# A minibinder along the strands and helices of a metallophosphoesterase

The starting design is an 81-residue minibinder modelled against a metallophosphoesterase from Deinococcus, possibly a single domain of that protein. It lays an extended loop and a strand alongside the target's strands, and rests a helix against a target helix.

Target sequence: MRVFAIADLHLATVTPKPMTVFGPNWAGHPEAIFERWREEVRPGDLVLLPGDLSWAMRLPDALTDLAPVAALPGTKVLLRGNHDYWWTSAGKLRAALPPGMLALQNDAVRVGNVVVCGSRGWLTPGHDPLSADDERLLNREAERLRLSVGAAARLRQPGDHLILMLH

Starting design: QRIDNELAPVPPETDDGDDESVLIIVVALSDGEPRLTAVTFPLRDYNRAYYLSDDPSEEEIDAFVDRAVDVTFEVAREAAQ

Here is the predicted structure of the unmutated complex.
Amino acid sequence: MRVFAIADLHLATVTPKPMTVFGPNWAGHPEAIFERWREEVRPGDLVLLPGDLSWAMRLPDALTDLAPVAALPGTKVLLRGNHDYWWTSAGKLRAALPPGMLALQNDAVRVGNVVVCGSRGWLTPGHDPLSADDERLLNREAERLRLSVGAAARLRQPGDHLILMLH
Amino acid sequence: QRIDNELAPVPPETDDGDDESVLIIVVALSDGEPRLTAVTFPLRDYNRAYYLSDDPSEEEIDAFVDRAVDVTFEVAREAAQ
Repeated sequence: MRVFAIADLHLATVTPKPMTVFGPNWAGHPEAIFERWREEVRPGDLVLLPGDLSWAMRLPDALTDLAPVAALPGTKVLLRGNHDYWWTSAGKLRAALPPGMLALQNDAVRVGNVVVCGSRGWLTPGHDPLSADDERLLNREAERLRLSVGAAARLRQPGDHLILMLH
Repeated sequence: QRIDNELAPVPPETDDGDDESVLIIVVALSDGEPRLTAVTFPLRDYNRAYYLSDDPSEEEIDAFVDRAVDVTFEVAREAAQ
């Protein structure tokens, strides 16, 4: 099993275009990525999607944006990014995602001999100190990461690799 | 737009016989251009410093996470150069 990653799909190209609903030119930009994906990724491979998947505001629109990705080969592990406003509770999200798409939310997944965990992450400014808002975000997401790492440790078996995704 | 965004292979696990497991920290930087960075550790070496058992204590998890926080700042700092 090979592991691939791609950051910031920006399926926003689909969402921001006035598609006049359902006549979208899915903007030629993602198509090159998808063609390469079909060429390189096999059904038994793992693809990491660490955040900023869709600019949609609501889950149904995000699912529309993600449908072409769901049709691509490999198991996809999704992490919420800073602009994934459609991201909802784990129960709702997992019930709605198509087969082969696994969302991380304070937990971990095991795919083959690889355990994947992670959290949305925090701002990493070049200046010290962090603002009060930045520090609250860091503390919040560190707590979520603690939950995710704990789940990963309990899920992990001897010889498993561990992947920690941060956005 | 990001026509150059590419599907990138994540480095394979270490294959040195007895120590087969790795930790890979994948950081997606989103301030400015989208970037993906992966930092790989032999999991044995990481566990020696930040031990993560199969039922870790809160302290073990905190140490593991604190190092991951440090890695994200290091990655962001390198990207800013």

The binder's N-terminal loop pairs with the backbone of target Val3 and Ala5, while its first strand pairs with target Leu162, Leu164 and Leu166. Its helix covers the surface around target Arg146 and Val149.

All structures here are computed, so every effect on binding is a prediction rather than a measurement. Each trial changes the best binder so far, called the template, and is compared with it.

## The binder's loops and the target's rim

Trial 1 combines p.Leu43Gln and p.Pro56Val. Binder Leu43 grazes target Arg156 and Asp160, and binder Pro56 rests on target Ala153. The pair is a large predicted loss for binding. The variant cannot be placed reliably, so no contacts explain the result. Losing a hydrophobic side chain or proline's rigidity might unsettle the binder's fold.

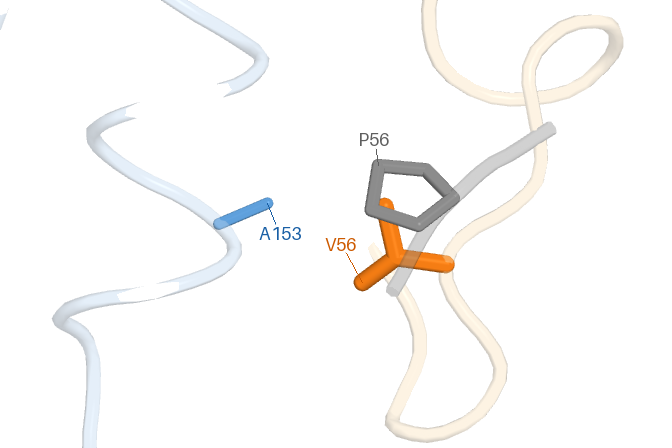
The change p.Pro56Val beside target Ala153, with the old side chain gray, the new one orange and the target blue. In every panel, a dashed line is a polar contact in that particular model; the discussion ignores those that don't recur across predictions.

Trial 2 makes p.Val10Ile, p.Asp62Glu and p.Ala80Leu. Binder Val10 lies against target Val3 and Ala5, binder Asp62 forms a salt bridge with target Arg146, and binder Ala80 has no lasting partner. With these changes, the target is expected to find the binder a tighter partner, and all three enter the template.

The pose shifts. Binder Ile10 meets target His161, and binder Glu62 bridges target Arg146 and Arg154, the latter also engaging binder Glu58. Binder Leu80 remains free. Glutamate's longer reach plausibly suits this basic rim, although no single change can be credited.

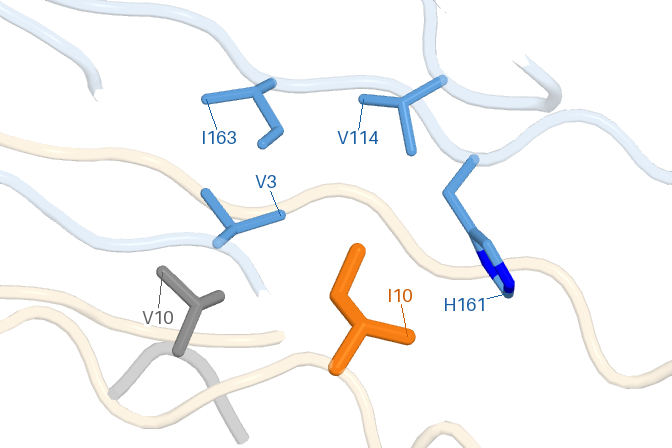
The change p.Val10Ile among target Val3, Val114, His161 and Ile163, with the old binder laid onto the new pose.

Trial 3 introduces p.Gln1Met, p.Ser21Gly and p.Glu62Asp. Binder Gln1 is unengaged and Glu62 holds its salt bridges, while binder Ser21 hydrogen-bonds to target Arg156 and the backbone of target Gly159 and Asp160. So changed, the binder is predicted to bind less readily. In a shifted pose, its Gly21 only brushes that target loop, and its bridges to target Arg154 disappear. Removing the hydroxyl and shortening the acid could both contribute.

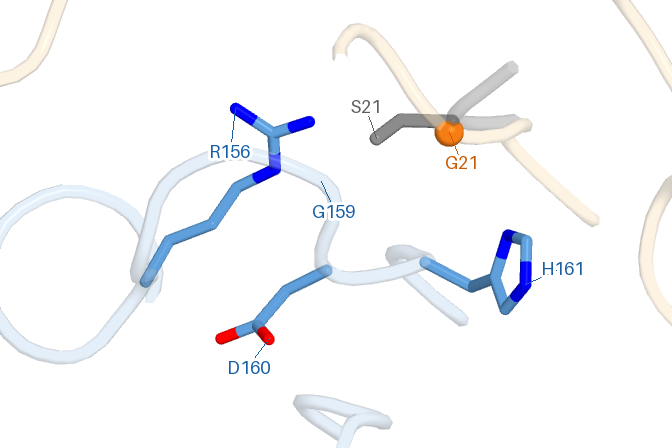
The change p.Ser21Gly beside target Arg156, Gly159, Asp160 and His161.

## The face of the binder's helix

Trial 4 brings together p.Val27Phe, p.Phe64Leu and p.Val69Tyr. Binder Val27 skims target Leu166; binder Phe64 covers target Val149, Ala153 and Leu162; and binder Val69 meets target Leu145 and Arg146. Here is what the set does: it sharply lowers predicted affinity.

The new Phe27 leans on target Leu166, but binder Leu64 keeps only target Val149, and binder Tyr69 reaches target Leu138, Ala142 and Leu145. Redistributing bulk probably displaces the helix, since the pose moves and binder Glu58 loses its salt bridge.

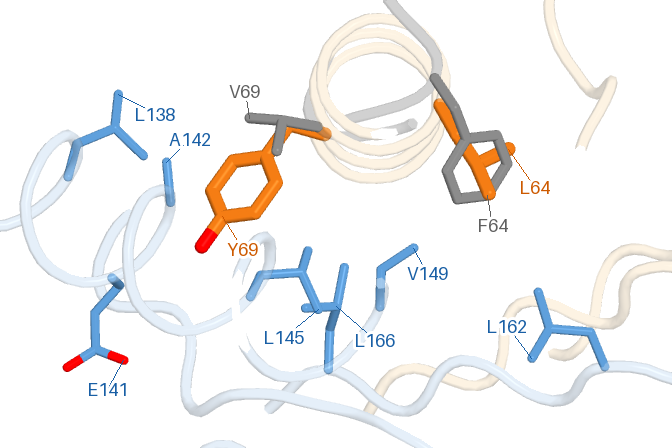
The changes p.Val69Tyr and p.Phe64Leu near target Leu138, Ala142, Leu145, Val149 and Leu162, with the old binder laid onto the new pose.

Trial 5 pairs p.Gly32Ala with p.Ala76Arg. Binder Gly32 sits in a loop without a steady partner, and binder Ala76, in the helix, lightly touches target Leu166. The changes greatly weaken modelled binding. No dependable pose emerges, leaving the cause open. Arginine may be too large for its site, or the loop may need glycine's flexibility.

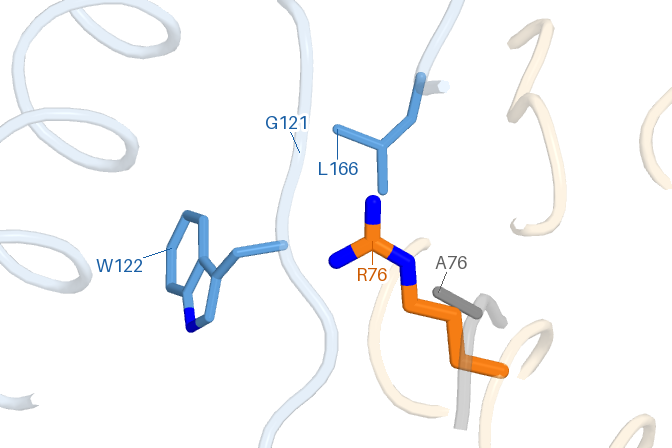
The change p.Ala76Arg near target Gly121, Trp122 and Leu166, with the variant laid onto the earlier design's pose.

## The paired strand and its approach

Trial 6 makes p.Pro12Leu and p.Ile24Val. Binder Pro12 has no stable contact, while binder Ile24 pairs with the backbone of target Leu162 and Leu164 and leans on target Ile163. One would expect this variant to bind more tightly than the template, and both changes are carried forward.

Binder Leu12 now sits against target Val3 and His161, and binder Val24 keeps the backbone bonds while giving up the side-chain contact. Binder Ile10 also gains target Phe4, and binder Leu80 reaches target Thr124. The added nonpolar packing is a likely benefit, though the changes are not separated here.

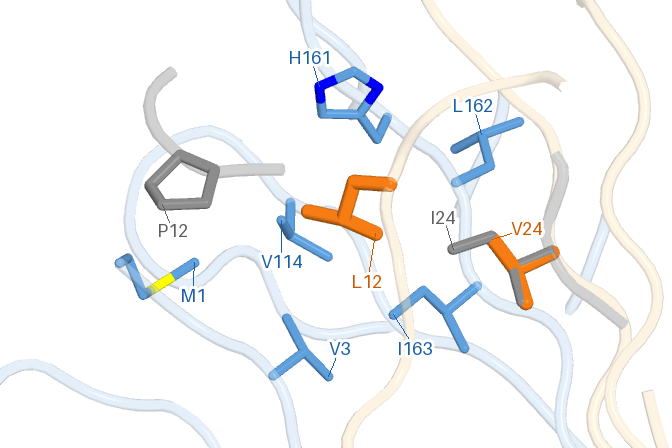
The changes p.Ile24Val and p.Pro12Leu near target Val3, His161, Leu162 and Ile163.

Trial 7 combines p.Glu20Asn, p.Leu23Glu and p.Leu52Trp. Binder Glu20 grazes target His161, while binder Leu23 and Leu52 rest on target Leu162 and Ala153, respectively. The combination is a heavy loss for computed binding.

Neither Asn20 nor Trp52 holds the target, and binder Ser21 loses its hydrogen bonds. Binder Glu23 pairs with the backbone of target Leu162 and Leu164, the role of Val24 in the template. The strand appears to slip by one residue, perhaps because a charge is poorly suited to leucine's nonpolar site.

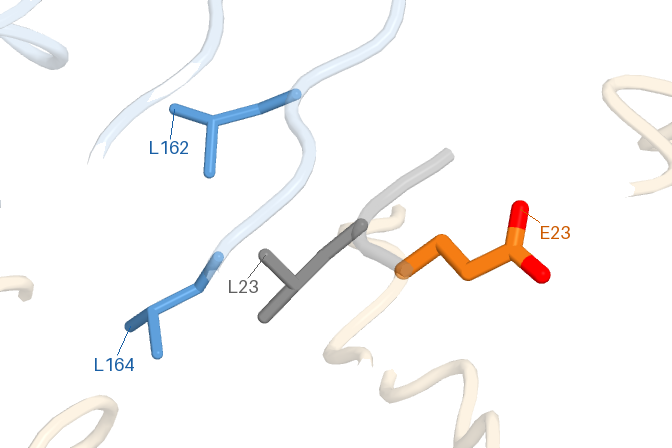
The change p.Leu23Glu beside target Leu162 and Leu164.

Trial 8 introduces p.Leu7Glu, p.Ser21Leu and p.Leu23Arg. Binder Leu7 nestles among target Phe4, Ile6 and Trp37, binder Ser21 bonds to the target's Arg156 loop, and binder Leu23 touches target Leu162. If these changes are built in, the target is predicted to find the binder a far looser partner.

The pose shifts, leaving binder Glu7 skimming target Ala32, Ile33 and Arg36 and breaking the loop's pairing with target Val3 and Ala5. Binder Leu21 and Arg23 take the backbone partners of binder Val22 and Val24. With either charge at binder position 23, the strand thus seems to slip, suggesting a need for hydrophobicity there.

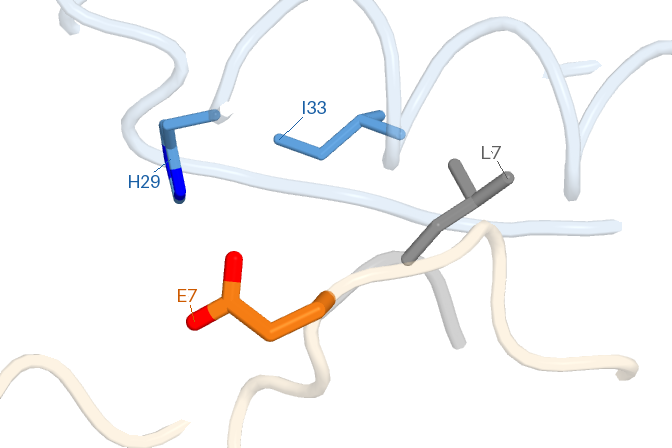
The change p.Leu7Glu near target His29 and Ile33, with the old binder laid onto the new pose.

## The target's helix and the adjoining strand

Trial 9 makes p.Arg35Glu, p.Tyr50Phe and p.Val65Ala. Binder Arg35 and Tyr50 have no regular partners, and binder Val65 presses on target Arg146 and Val149. The binder is now predicted to bind more readily, and this variant becomes the template.

Binder Ala65 retains target Val149 and binder Ile61 gains target Gly150, although binder Asp54 loses a salt bridge to target Arg156. A smaller side chain may let the helices settle together. Binder Glu35 and Phe50 remain unengaged but could act through the fold.

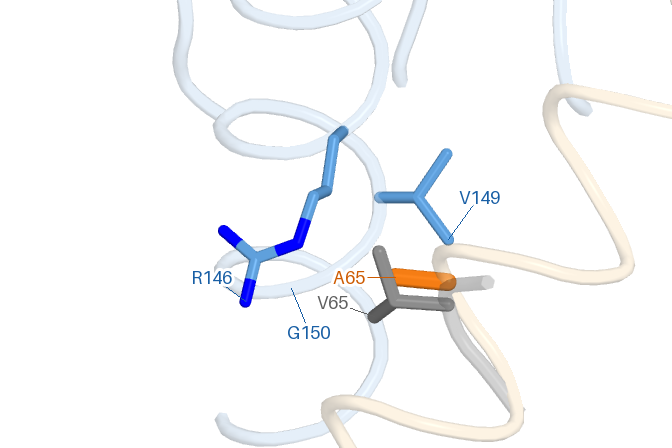
The change p.Val65Ala facing target Arg146, Val149 and Gly150.

Trial 10 pairs p.Leu12Arg with p.Ile25Tyr. Binder Leu12 covers target Val3 and His161, and binder Ile25 just reaches target Leu164. The effect on predicted affinity is a steep fall. Binder Arg12 finds no steady partner, binder Tyr25 pairs with the backbone of target Leu162 and Leu164, and binder Leu7 leaves its hydrophobic site as the pose shifts. The charge may release the loop, or the ring may push the strand out of register.

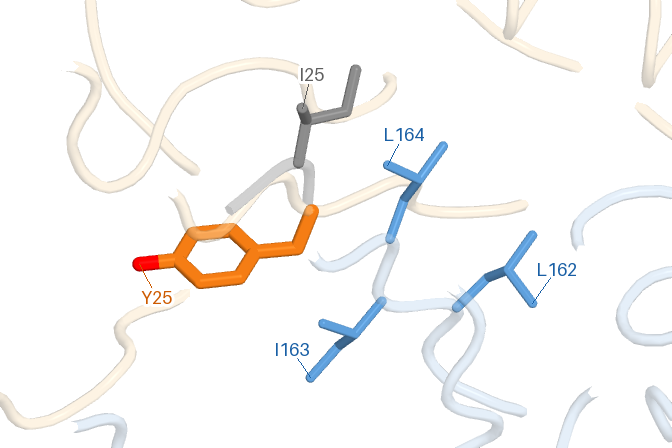
The change p.Ile25Tyr beside target Leu162, Ile163 and Leu164.

Trial 11 combines p.Ile25Val, p.Pro56Val and p.Ile61Val. Binder Ile25 and Pro56 graze target Leu164 and Ala153, respectively, while binder Ile61 fits against target Gly150, Ala153 and Arg154. Together they weaken modelled binding. Binder Val25 and Val61 keep the same partners, but binder Val56 loses touch, as do binder Leu43 and Leu52. Binder Phe50 gains contacts, so the loop seems to repack, perhaps less favorably.

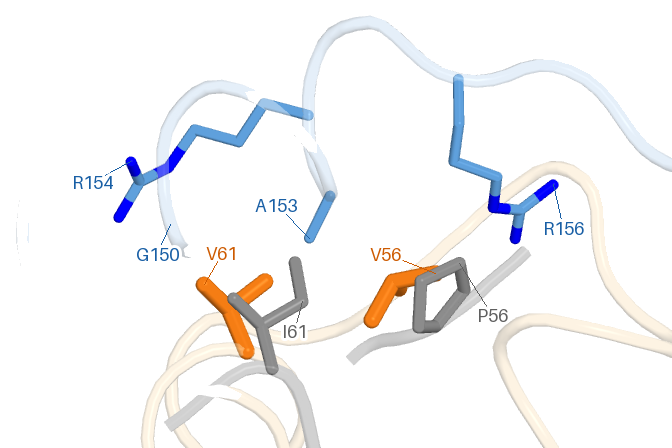
The changes p.Ile61Val and p.Pro56Val near target Gly150, Ala153, Arg154 and Arg156.

Trial 12 introduces p.Ser21Arg, p.Ile61Ala and p.Asp66Leu. Binder Ser21 bonds to the target's Arg156 loop, binder Ile61 lies on the target helix, and binder Asp66 bridges to target Arg146. One would expect the variant to bind much more weakly than the template. Binder Arg21 merely rests on target Gly159, and binder Ala61 and Leu66 make no lasting contact. Hydrogen bonds, packing and charge pairing are lost together, and each may share the cost.

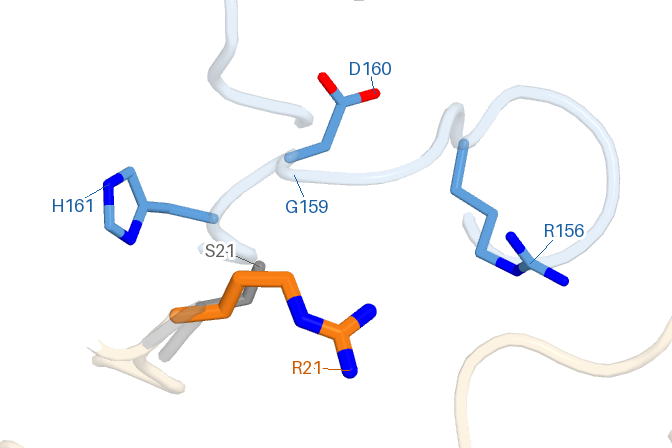
The change p.Ser21Arg beside target Arg156, Gly159, Asp160 and His161.

## The N-terminal loop and the shared sheet

Trial 13 makes p.Ile10Ala, p.Leu23Ala and p.Phe73Tyr. In this template, binder Ile10 covers target Val3, Phe4 and Ala5, binder Leu23 meets target Leu162, and binder Phe73 touches target Ala142 and Leu166. The set is a major predicted loss for binding.

Binder Ala10 disengages, binder Ala23 scarcely reaches its partner, and binder Leu7 loses its packing in a shifted pose. Binder Tyr73 keeps the ring's contacts and adds target Leu138. The alanines probably leave too little nonpolar surface, though the added hydroxyl may also matter.

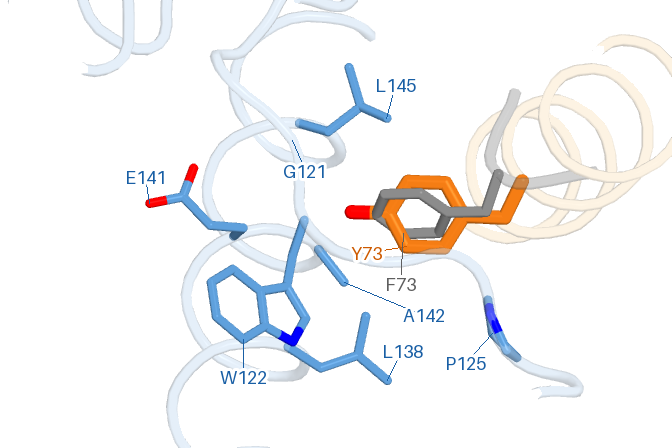
The change p.Phe73Tyr among target Trp122, Pro125, Leu138, Ala142 and Leu145.

Trial 14 combines p.Pro9Tyr, p.Val24Leu and p.Ile61Gln. Binder Pro9 rests on target Phe4, binder Val24 pairs with the target strand, and binder Ile61 spans target Gly150, Ala153 and Arg154. The target is expected to find this variant a much looser partner.

Binder Tyr9 adds target Arg2 and binder Leu24 adds target Ile163, yet binder Gln61 keeps only target Arg154, and binder Ile10 loses its packing. Tyrosine may disturb the loop, while glutamine probably fits the helix less well than isoleucine.

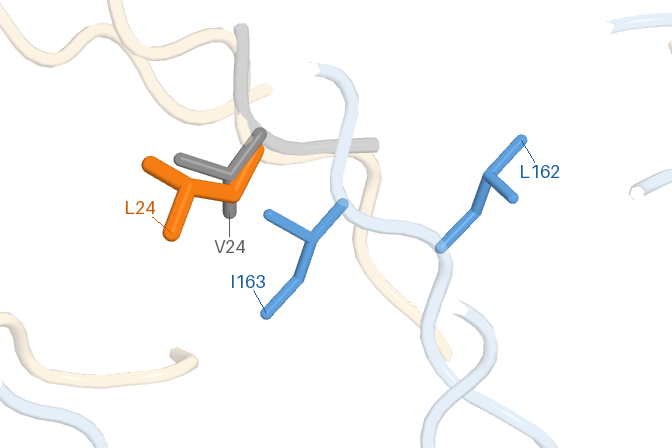
The change p.Val24Leu beside target Leu162 and Ile163.

Trial 15 introduces p.Asp4Gln, p.Glu6Pro and p.Val24Ile. Binder Asp4 is unengaged, binder Glu6 brushes target Ala5 and Ile6, and binder Val24 supplies backbone bonds. The binder is predicted to bind about as before, and the template stays.

Binder Gln4 remains free, binder Pro6 skims target Ile6 and Trp26, and binder Ile24 regains target Ile163. Binder Leu7 loses its packing, but binder Pro9 gains target Trp37 and Val41, which may compensate.

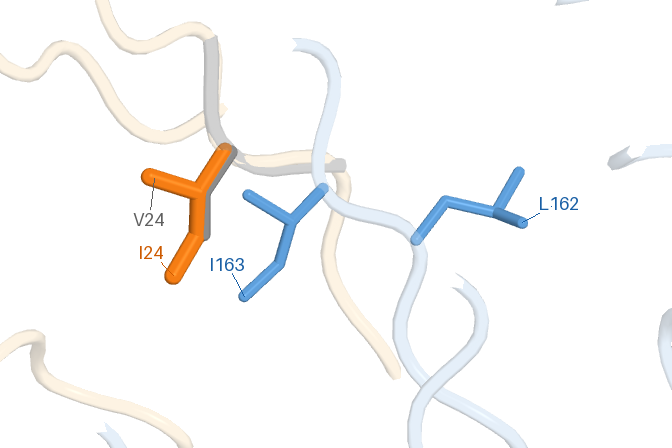
The change p.Val24Ile beside target Leu162 and Ile163.

## The interface as a whole

The best design is the template from trial 9, predicted to bind far better than the start, with a confidently modelled interface. It carries p.Val10Ile, p.Pro12Leu, p.Ile24Val, p.Arg35Glu, p.Tyr50Phe, p.Asp62Glu, p.Val65Ala and p.Ala80Leu.

Final design: QRIDNELAPIPLETDDGDDESVLVIVVALSDGEPELTAVTFPLRDYNRAFYLSDDPSEEEIEAFADRAVDVTFEVAREALQ

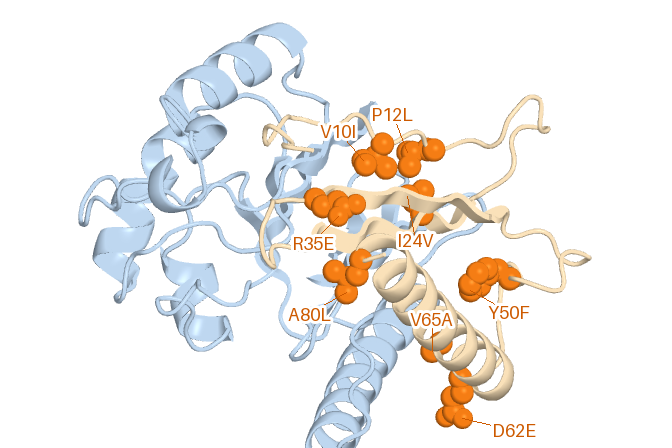
The whole final complex, with the target pale blue, the binder pale orange and side chains that differ from the start as orange spheres.

Because the changes come in groups, preferences at single positions are inferences. The predictions favor a binder whose residues 22, 24 and 26 pair in register with target Leu162, Leu164 and Leu166. That binder strand is best served by a hydrogen-bonding serine at 21 and a hydrophobic leucine at 23, with valine or isoleucine acceptable at 24. Sizeable aliphatic side chains at binder positions 7, 10 and 12 cover the patch around target Val3, Phe4 and Trp37.

On the binder's helix, the predictions favor nonpolar Ile61, Phe64, Val69 and Phe73 around a small Ala65. Acidic groups suit the rim, where binder Glu58 and Asp66 pair with target Arg154 and Arg146. They disfavor variants that replace binder Ser21, put charges at binder positions 7, 12, 23 or 76, add aromatic bulk at 25 or 69, or trim the hydrophobic side chains at 10, 23 and 61.